# A minibinder for a Thalassomonas type III secretion system chaperone

Target, a type III secretion system chaperone from Thalassomonas: MNNTTDILNQWLQEISSASDTPLSLDQSHRCFIGTNNNVDLMVCGDPLSENFSVFLHICDMKDITDIEVFQALLALNLKPAYTCGGALAYDEGKQSLILTFSHEYQGLTAREFGNMLENLSQAVAPLQEYVKTLFDDASTSIQEQTAPNPLQMLRI

Starting binder, 65 residues: SLDMEDRNVKGLDLTDDERREYAIAKAELDASENDGDRYRRALAEFKRVFDRLRAIGRARKAARQ

Predicted complex (target, then binder):
Amino acid sequence: MNNTTDILNQWLQEISSASDTPLSLDQSHRCFIGTNNNVDLMVCGDPLSENFSVFLHICDMKDITDIEVFQALLALNLKPAYTCGGALAYDEGKQSLILTFSHEYQGLTAREFGNMLENLSQAVAPLQEYVKTLFDDASTSIQEQTAPNPLQMLRI
Amino acid sequence: SLDMEDRNVKGLDLTDDERREYAIAKAELDASENDGDRYRRALAEFKRVFDRLRAIGRARKAARQ
């Protein structure tokens, strides 16, 4: 039987064949990739699965404490155009927002695999920009909710 | 088209020979078990190589700016 992680390894080598640092999976079946548009992503295989996974870093959430932000991020998962068919997740260990994507090995070529990575990577900047508006809107809403009511300030 | 490379060396101003040196150390680390003496030696060697190459690449990039 073909090892699915061997297929993923072959795809990674094929899409990086022009590089002096070819891509490959480590012993945990992970490959950490940086792009020239400054996207950090990880490709992960599972020898017991028919799917591979891609994880893309979207933003740091260490300073985000507003529950409404997390609710809005969950709601965004209903909008595939923003998530490129993936799903937003919270990485608790790094306190980071991650875009996750999973797809079957079967029926793909190395070129199609590379195109998927490129499409996902290109989606990061627009998604970061949209998520920033959610952070800004939550901050503005909090300020407005805590601002003194002018009528209350006119107490005698 | 989008260029994709190992995240550790992305953006470092390294020569082709230096990139090859990194790739050799990384391949040995990736091939080693997560236990035993082979892994420990591969990790130590990778750290030595990467720390040196990262410092070189960063210094060259800073000097060009």

The site on the target includes a strand running through F32, I33 and G34, a loop containing D20, T21 and P22, and a helix carrying L117, E118 and Q122. D60, K62 and the stretch from G93 to S96 form another part of it.

All structures here are computed models, so every effect on binding is a prediction and none is a measurement. Each mutant is made from, and compared with, the reference, meaning the best design up to that point. The first reference is the starting binder, which the models cannot place on the target with confidence.

## The binder's first helix and its strand

Changing D to E at position 30, in the binder's first helix, ranks lower than the start. The side chain keeps its charge and grows by a methylene group. Neither version has a reliable pose, so there are no contacts to explain the drop.

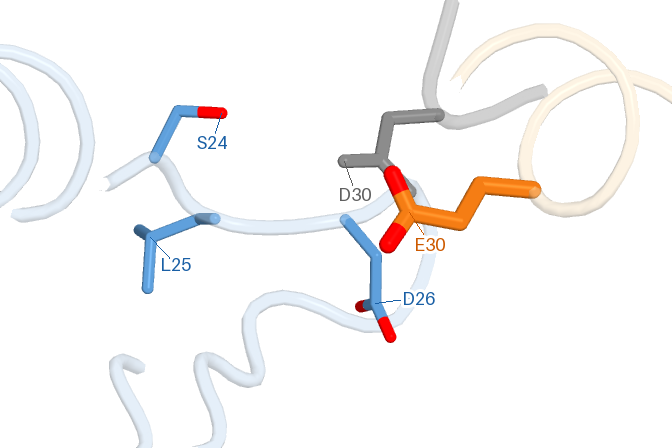
D to E at position 30 with target S24, L25 and D26; in the close-ups the old side chain is gray, the new one orange and the target's residues blue. Only one of the repeated predictions is pictured each time, with dashes for its possible hydrogen bonds; the text counts only contacts that most of the models share.

S to I at position 32, in the same helix, also ranks lower. A small polar residue becomes a branched hydrophobic one, but the binder's placement remains uncertain and the cause cannot be read from it.

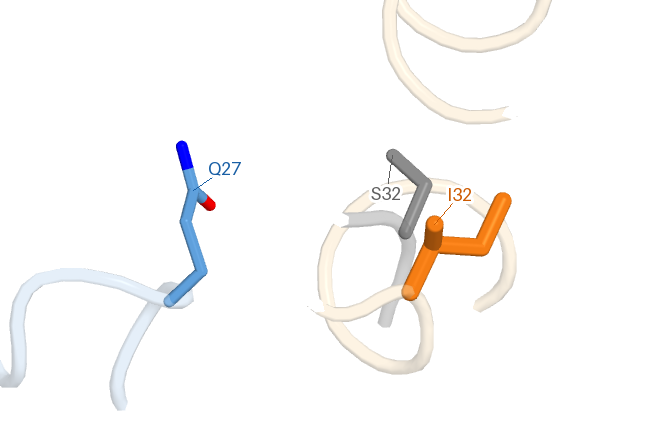
S to I at position 32, shown with target Q27.

With D to G at position 6, in the binder's strand, predicted binding is much stronger. The binder now has a defined pose, in which G6 forms a backbone-to-backbone hydrogen bond with target T21. Glycine has no side chain and unusual backbone freedom, and either property may let the two chains come this close. This mutant becomes the reference.

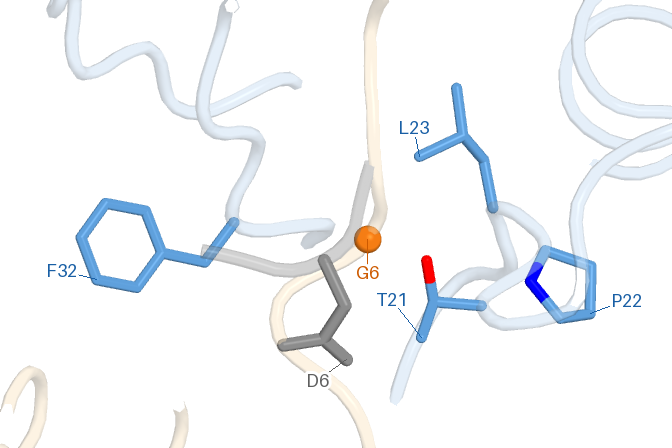
D to G at position 6, with target T21, P22, L23 and F32.

A mutant combining D to V at position 30 and F to S at position 46 ranks far lower. Binder D30 forms a salt bridge with target R30, which valine only grazes. Binder F46, in the second helix, rests on target F32, while serine finds no stable partner. Binder E33 also loses its contacts with target R30 and K94, and binder L43 leaves F32. Charge pairing and hydrophobic packing disappear together, so neither change can be singled out.

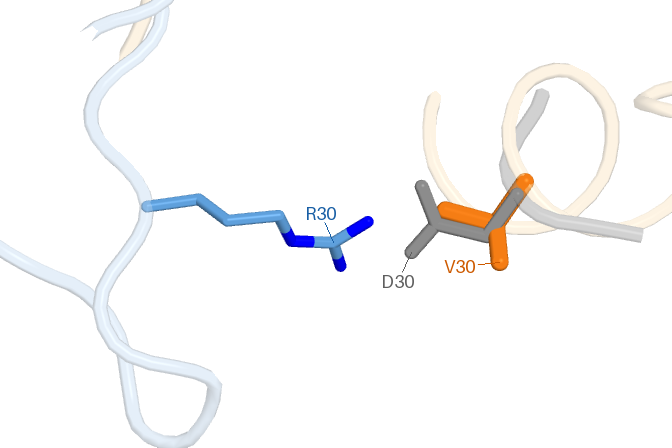
D to V at position 30, with target R30.

Predicted binding is much weaker with E to W at position 5 and Y to W at position 39. In the reference, binder E5 hydrogen-bonds to target T21 and pairs its backbone with target G34, while binder Y39 lies against target K94. The mutant sits differently: W5 meets target Y130, T133 and L134, and W39 meets target A81, Y82 and P126. The backbone bond from binder D3 to target N36 is lost too. One or both bulky rings may fit poorly in the original arrangement.

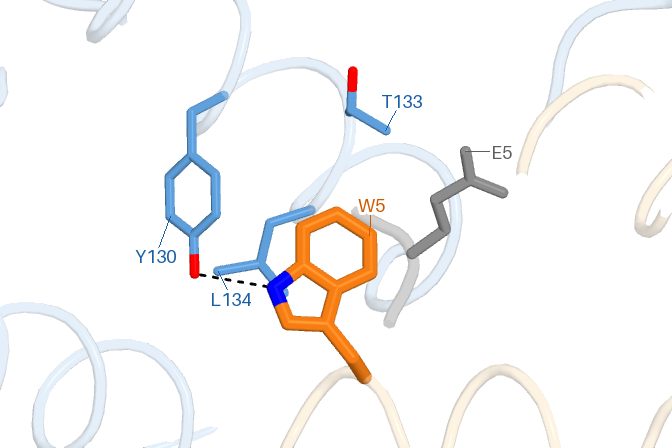
E to W at position 5, with target Y130, T133 and L134 and the old binder laid onto the new pose.

G to T at position 6 ranks far below the reference. Threonine packs against target T21 and L23, but the backbone bond to T21 is gone, as is the hydrogen bond from binder E5 to that residue. Since aspartate also fares poorly here, a side chain probably obstructs the close approach that glycine allows.

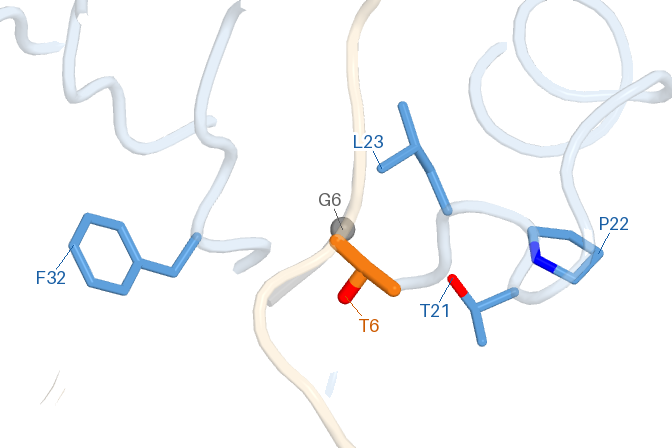
G to T at position 6, with target T21, P22, L23 and F32.

## The second helix and the loop before it

Together, F to K at position 50 and R to V at position 58 make predicted binding much weaker. In the reference, binder F50 just brushes target T21, and binder R58 packs on target D20 and forms a salt bridge with it. The mutant has no dependable pose. Valine cannot pair with an acid, which may matter, but a new charge at position 50 could also disturb the binder's own packing.

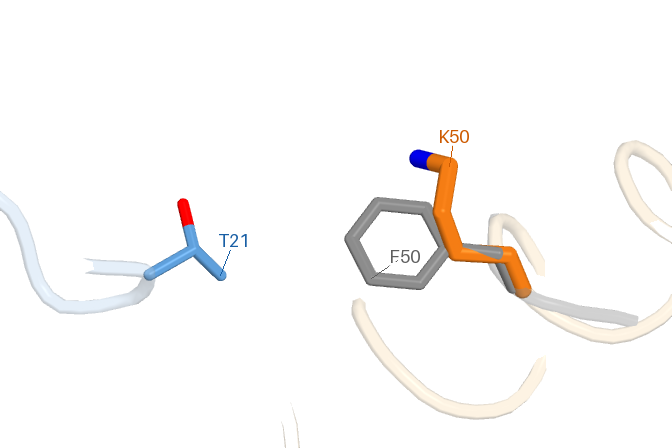
F to K at position 50, with target T21 and the mutant laid onto the reference pose.

The mutant with E to P at position 33, in the loop between the binder's helices, ranks lower. Glutamate forms a salt bridge with target R30 and packs on target K94, whereas proline makes only glancing contact with G93 and K94. Binder L43 and F46 also come off target F32, although binder F50 settles onto target T21. Proline's restricted backbone may reposition the second helix, adding to the cost of the lost charge.

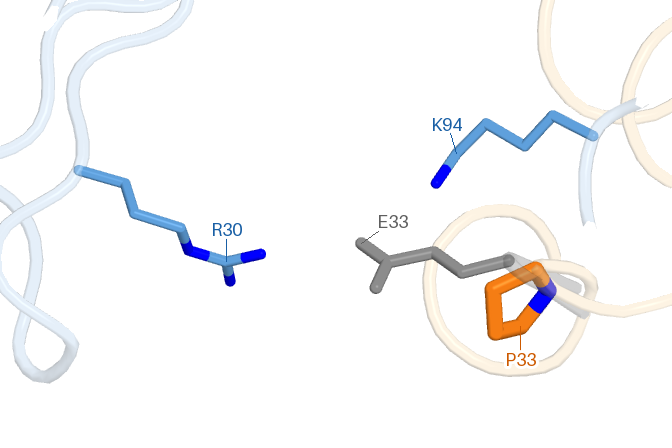
E to P at position 33, with target R30 and K94.

R to D at position 40 with R to S at position 54 ranks far lower. Binder R40 forms a salt bridge with target D60, packs on target K62 and hydrogen-bonds to the backbone of target K94. Binder R54 lies against target T21. With both replaced, the binder can no longer be placed confidently. An acid facing D60 would plausibly be repelled, though its effect is not separated from that of the serine.

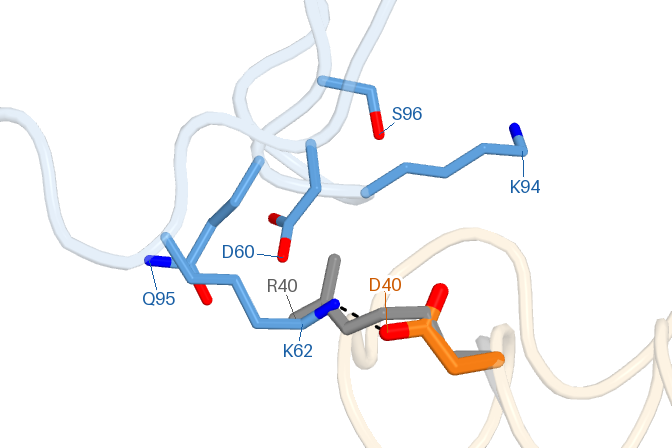
R to D at position 40, with target D60, K62, K94, Q95 and S96.

## The binder's N-terminus and the edges of the site

Predicted binding is much weaker for L to R at position 2, near the binder's N-terminus. Leucine packs against target N37 and E118, and a backbone hydrogen bond links it to E118. Arginine might seem a natural partner for that glutamate, yet the mutant has no settled pose. The spot may need compact nonpolar packing more than an opposite charge.

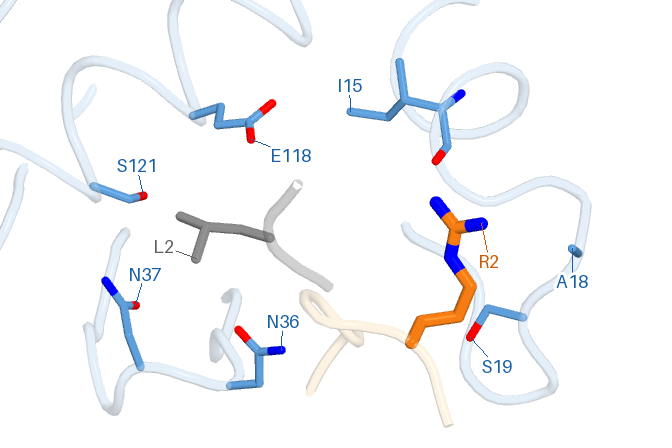
L to R at position 2, laid onto the reference pose, with target residues including N37, E118 and S121.

L to I at position 2 ranks far higher. Isoleucine keeps the backbone hydrogen bond and the packing with target E118, and it rests on target T35 and Q122 in place of N37. The two side chains are equal in size and similarly hydrophobic, so the gain likely comes from shape, with isoleucine branching closer to the backbone. This mutant, carrying I2 and G6, is the new reference.

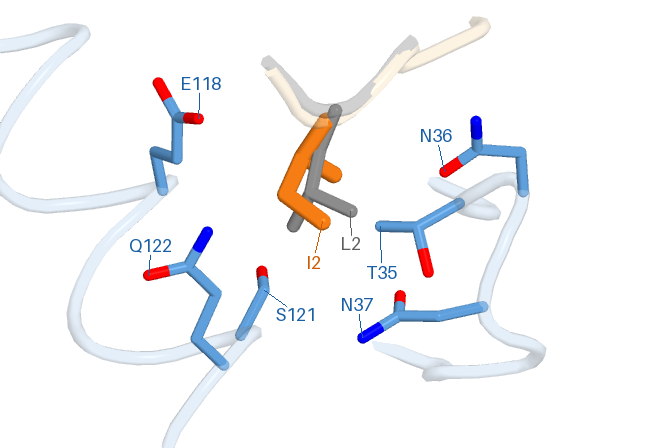
L to I at position 2, with target residues including T35, N37, E118 and Q122.

R to K at position 40 gives weaker predicted binding. Lysine preserves the salt bridge and packing with target D60, but loses the hydrogen bond to the target K94 backbone and the packing on target K62. Relief from the nearby positive charge of K62 does not compensate. Arginine's broad guanidinium group can reach several partners at once, which seems to count here.

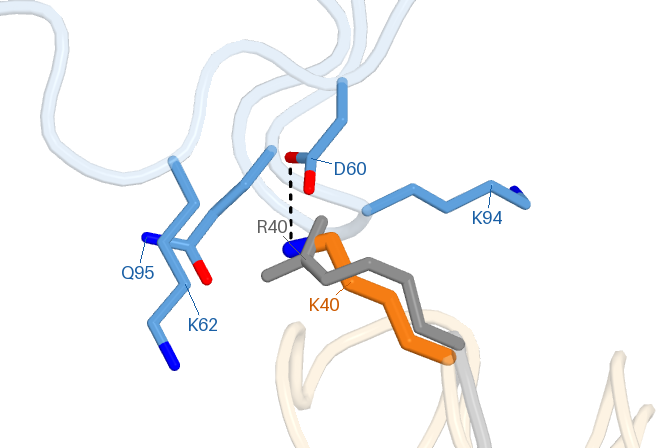
R to K at position 40, with target D60, K62, K94 and Q95.

A mutant with G to I at position 11 and N to S at position 34 ranks far lower and has no trustworthy pose. Both are binder loop residues at the fringe of the interface, G11 near target D20 and P22, and N34 near target G93. Such light contacts do not explain the result. Glycine and asparagine both tolerate unusual backbone angles, so the shape of either loop may be at stake.

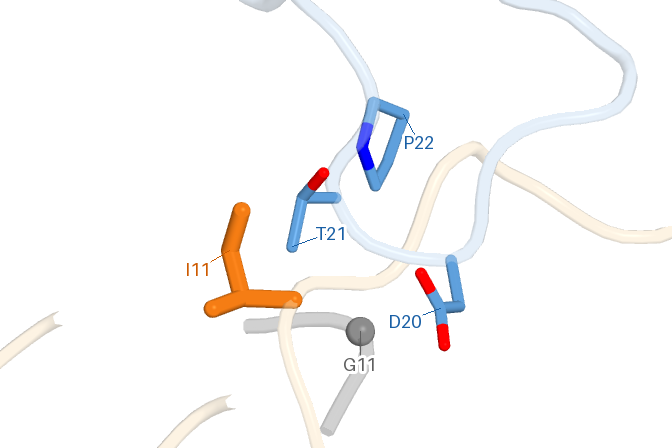
G to I at position 11, laid onto the reference pose, with target D20, T21 and P22.

With R to K at position 58, the design ranks lower. Lysine still packs on target D20 but gives up arginine's salt bridge. Binder K61 takes over the pairing with D20, while binder R54 loses its packing on target T21. A positive charge alone is apparently not enough, and arginine's reach may hold this end of the helix in a better position.

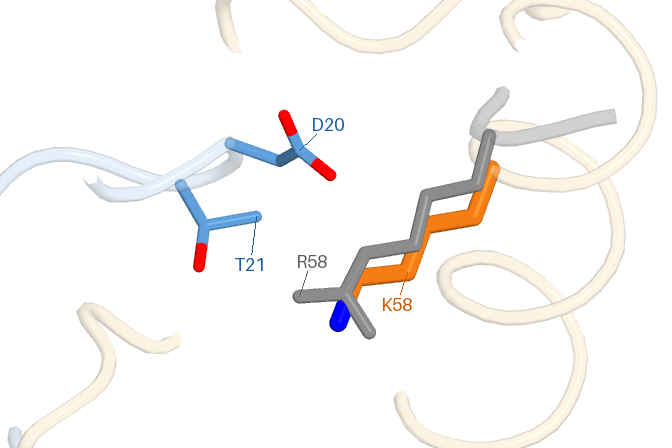
R to K at position 58, with target D20 and T21.

I to Q at position 2 leaves predicted binding much weaker. Isoleucine is nestled against target T35, E118 and Q122, but with glutamine the models no longer settle on a placement. As with arginine, a flexible polar side chain seems a poor substitute for an aliphatic one, even though the surrounding target residues are themselves polar.

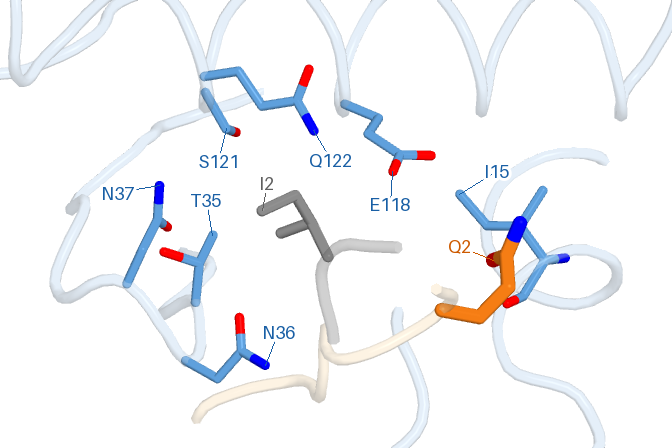
I to Q at position 2, laid onto the reference pose, with target residues including T35, E118 and Q122.

## Along the target's strand

E to Y at position 5 together with R to Y at position 7 ranks higher. Both positions keep their backbone pairing, position 5 with target G34 and position 7 with target F32. Binder Y5 gives up glutamate's hydrogen bond to target T21 and packs on G34 and T35. Binder Y7 replaces arginine's salt bridge to target D40 with a hydrogen bond, and extends its packing from F32 to I33, G34 and D40. Elsewhere, binder R54 gains a salt bridge with target D20, while binder E33 loses a backbone bond with target K94.

The flat rings probably help by covering the paired strands, though this mutant cannot divide the credit between them. Both tyrosines carry forward into the reference.

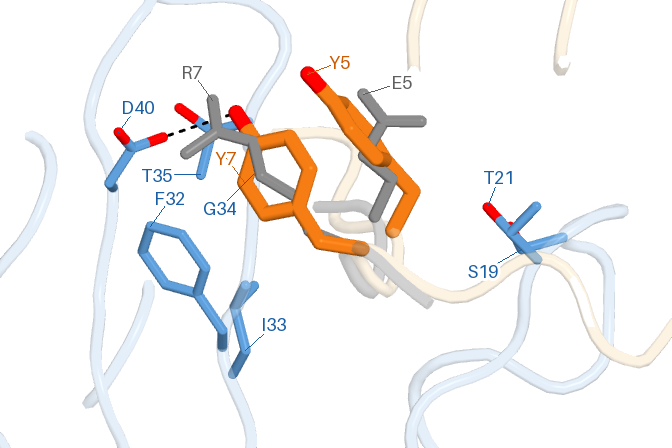
E to Y at position 5 and R to Y at position 7, with target residues including F32, I33, G34, T35 and D40.

Predicted binding is much weaker with Y to L at position 5 and Y to K at position 7. The backbone bonds to target G34 and F32 survive, but L5 does not pack on G34 or T35, and K7 packs only on F32, with no bond to target D40. Target T21 also loses its backbone-to-backbone bond with binder G6 and its packing with binder F50 and R54. Strand pairing alone appears insufficient to keep the neighboring contacts in place.

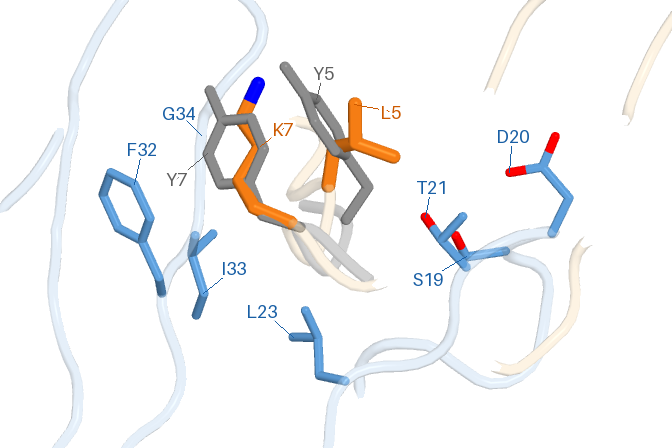
Y to L at position 5 and Y to K at position 7, with target residues including T21, F32, I33 and G34.

Y to K at position 7 by itself ranks lower. Lysine keeps the backbone bond, packs on target F32, I33 and G34, and forms a salt bridge with target D40. However, binder L43 slips off F32, and binder F50 and R54 leave target T21. Tyrosine thus seems to support the wider interface better than a charge pair does. The drop is smaller than when position 5 is also leucine, which suggests that Y5 makes its own contribution.

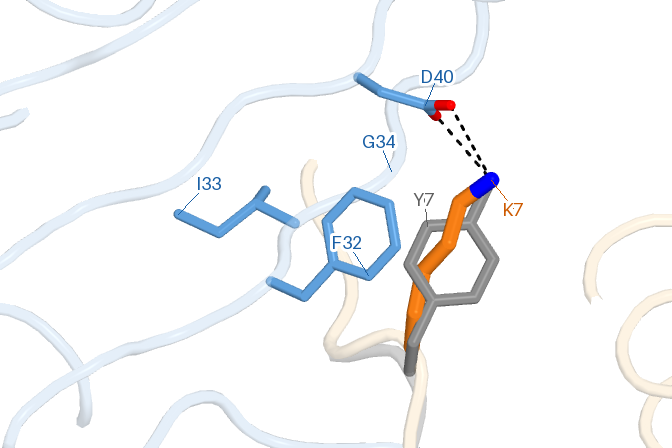
Y to K at position 7, with target F32, I33, G34 and D40.

## The whole interface

The best design carries four changes: L to I at position 2, E to Y at position 5, D to G at position 6 and R to Y at position 7. It ranks far higher than the start, and its interface is modeled with confidence.

Final binder: SIDMYGYNVKGLDLTDDERREYAIAKAELDASENDGDRYRRALAEFKRVFDRLRAIGRARKAARQ

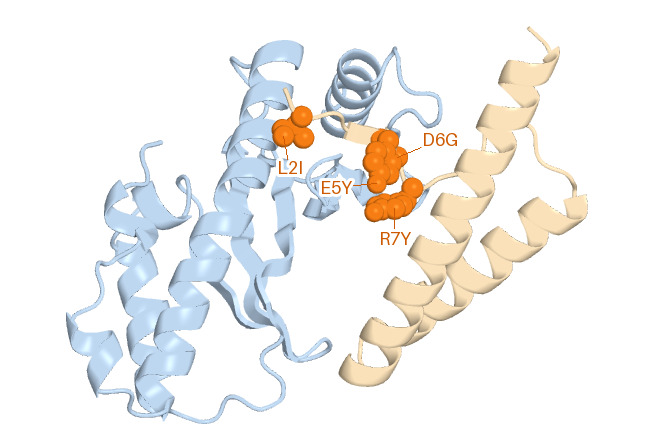
The final complex, with the target pale blue, the binder pale orange and the side chains that differ from the start as orange spheres.

The predictions favor a binder whose N-terminal segment pairs backbone to backbone with target F32, G34 and N36. Position 2 needs a nonpolar side chain, best of all isoleucine among those tried, against target T35, E118 and Q122, and binder M4 lies nearby on target I33, L117 and E118. Glycine is preferred at position 6, where the backbone meets target T21. On either side of it, tyrosines at positions 5 and 7 cover the target's strand, with Y7 also hydrogen-bonding to target D40.

In the second helix, the models favor arginine over lysine at position 40, facing target D60 and the K94 backbone, and at position 58, facing target D20. Binder L43 and F46 supply hydrophobic packing on target F32, and binder F50 and R54 rest on target T21, although none of these four is tested alone.

The predictions argue against polar or charged residues at position 2, a side chain at position 6, lysine at position 7 and proline at position 33. Tryptophans at positions 5 and 39, and replacement of binder G11 and N34, are also disfavored, but on evidence from paired changes only.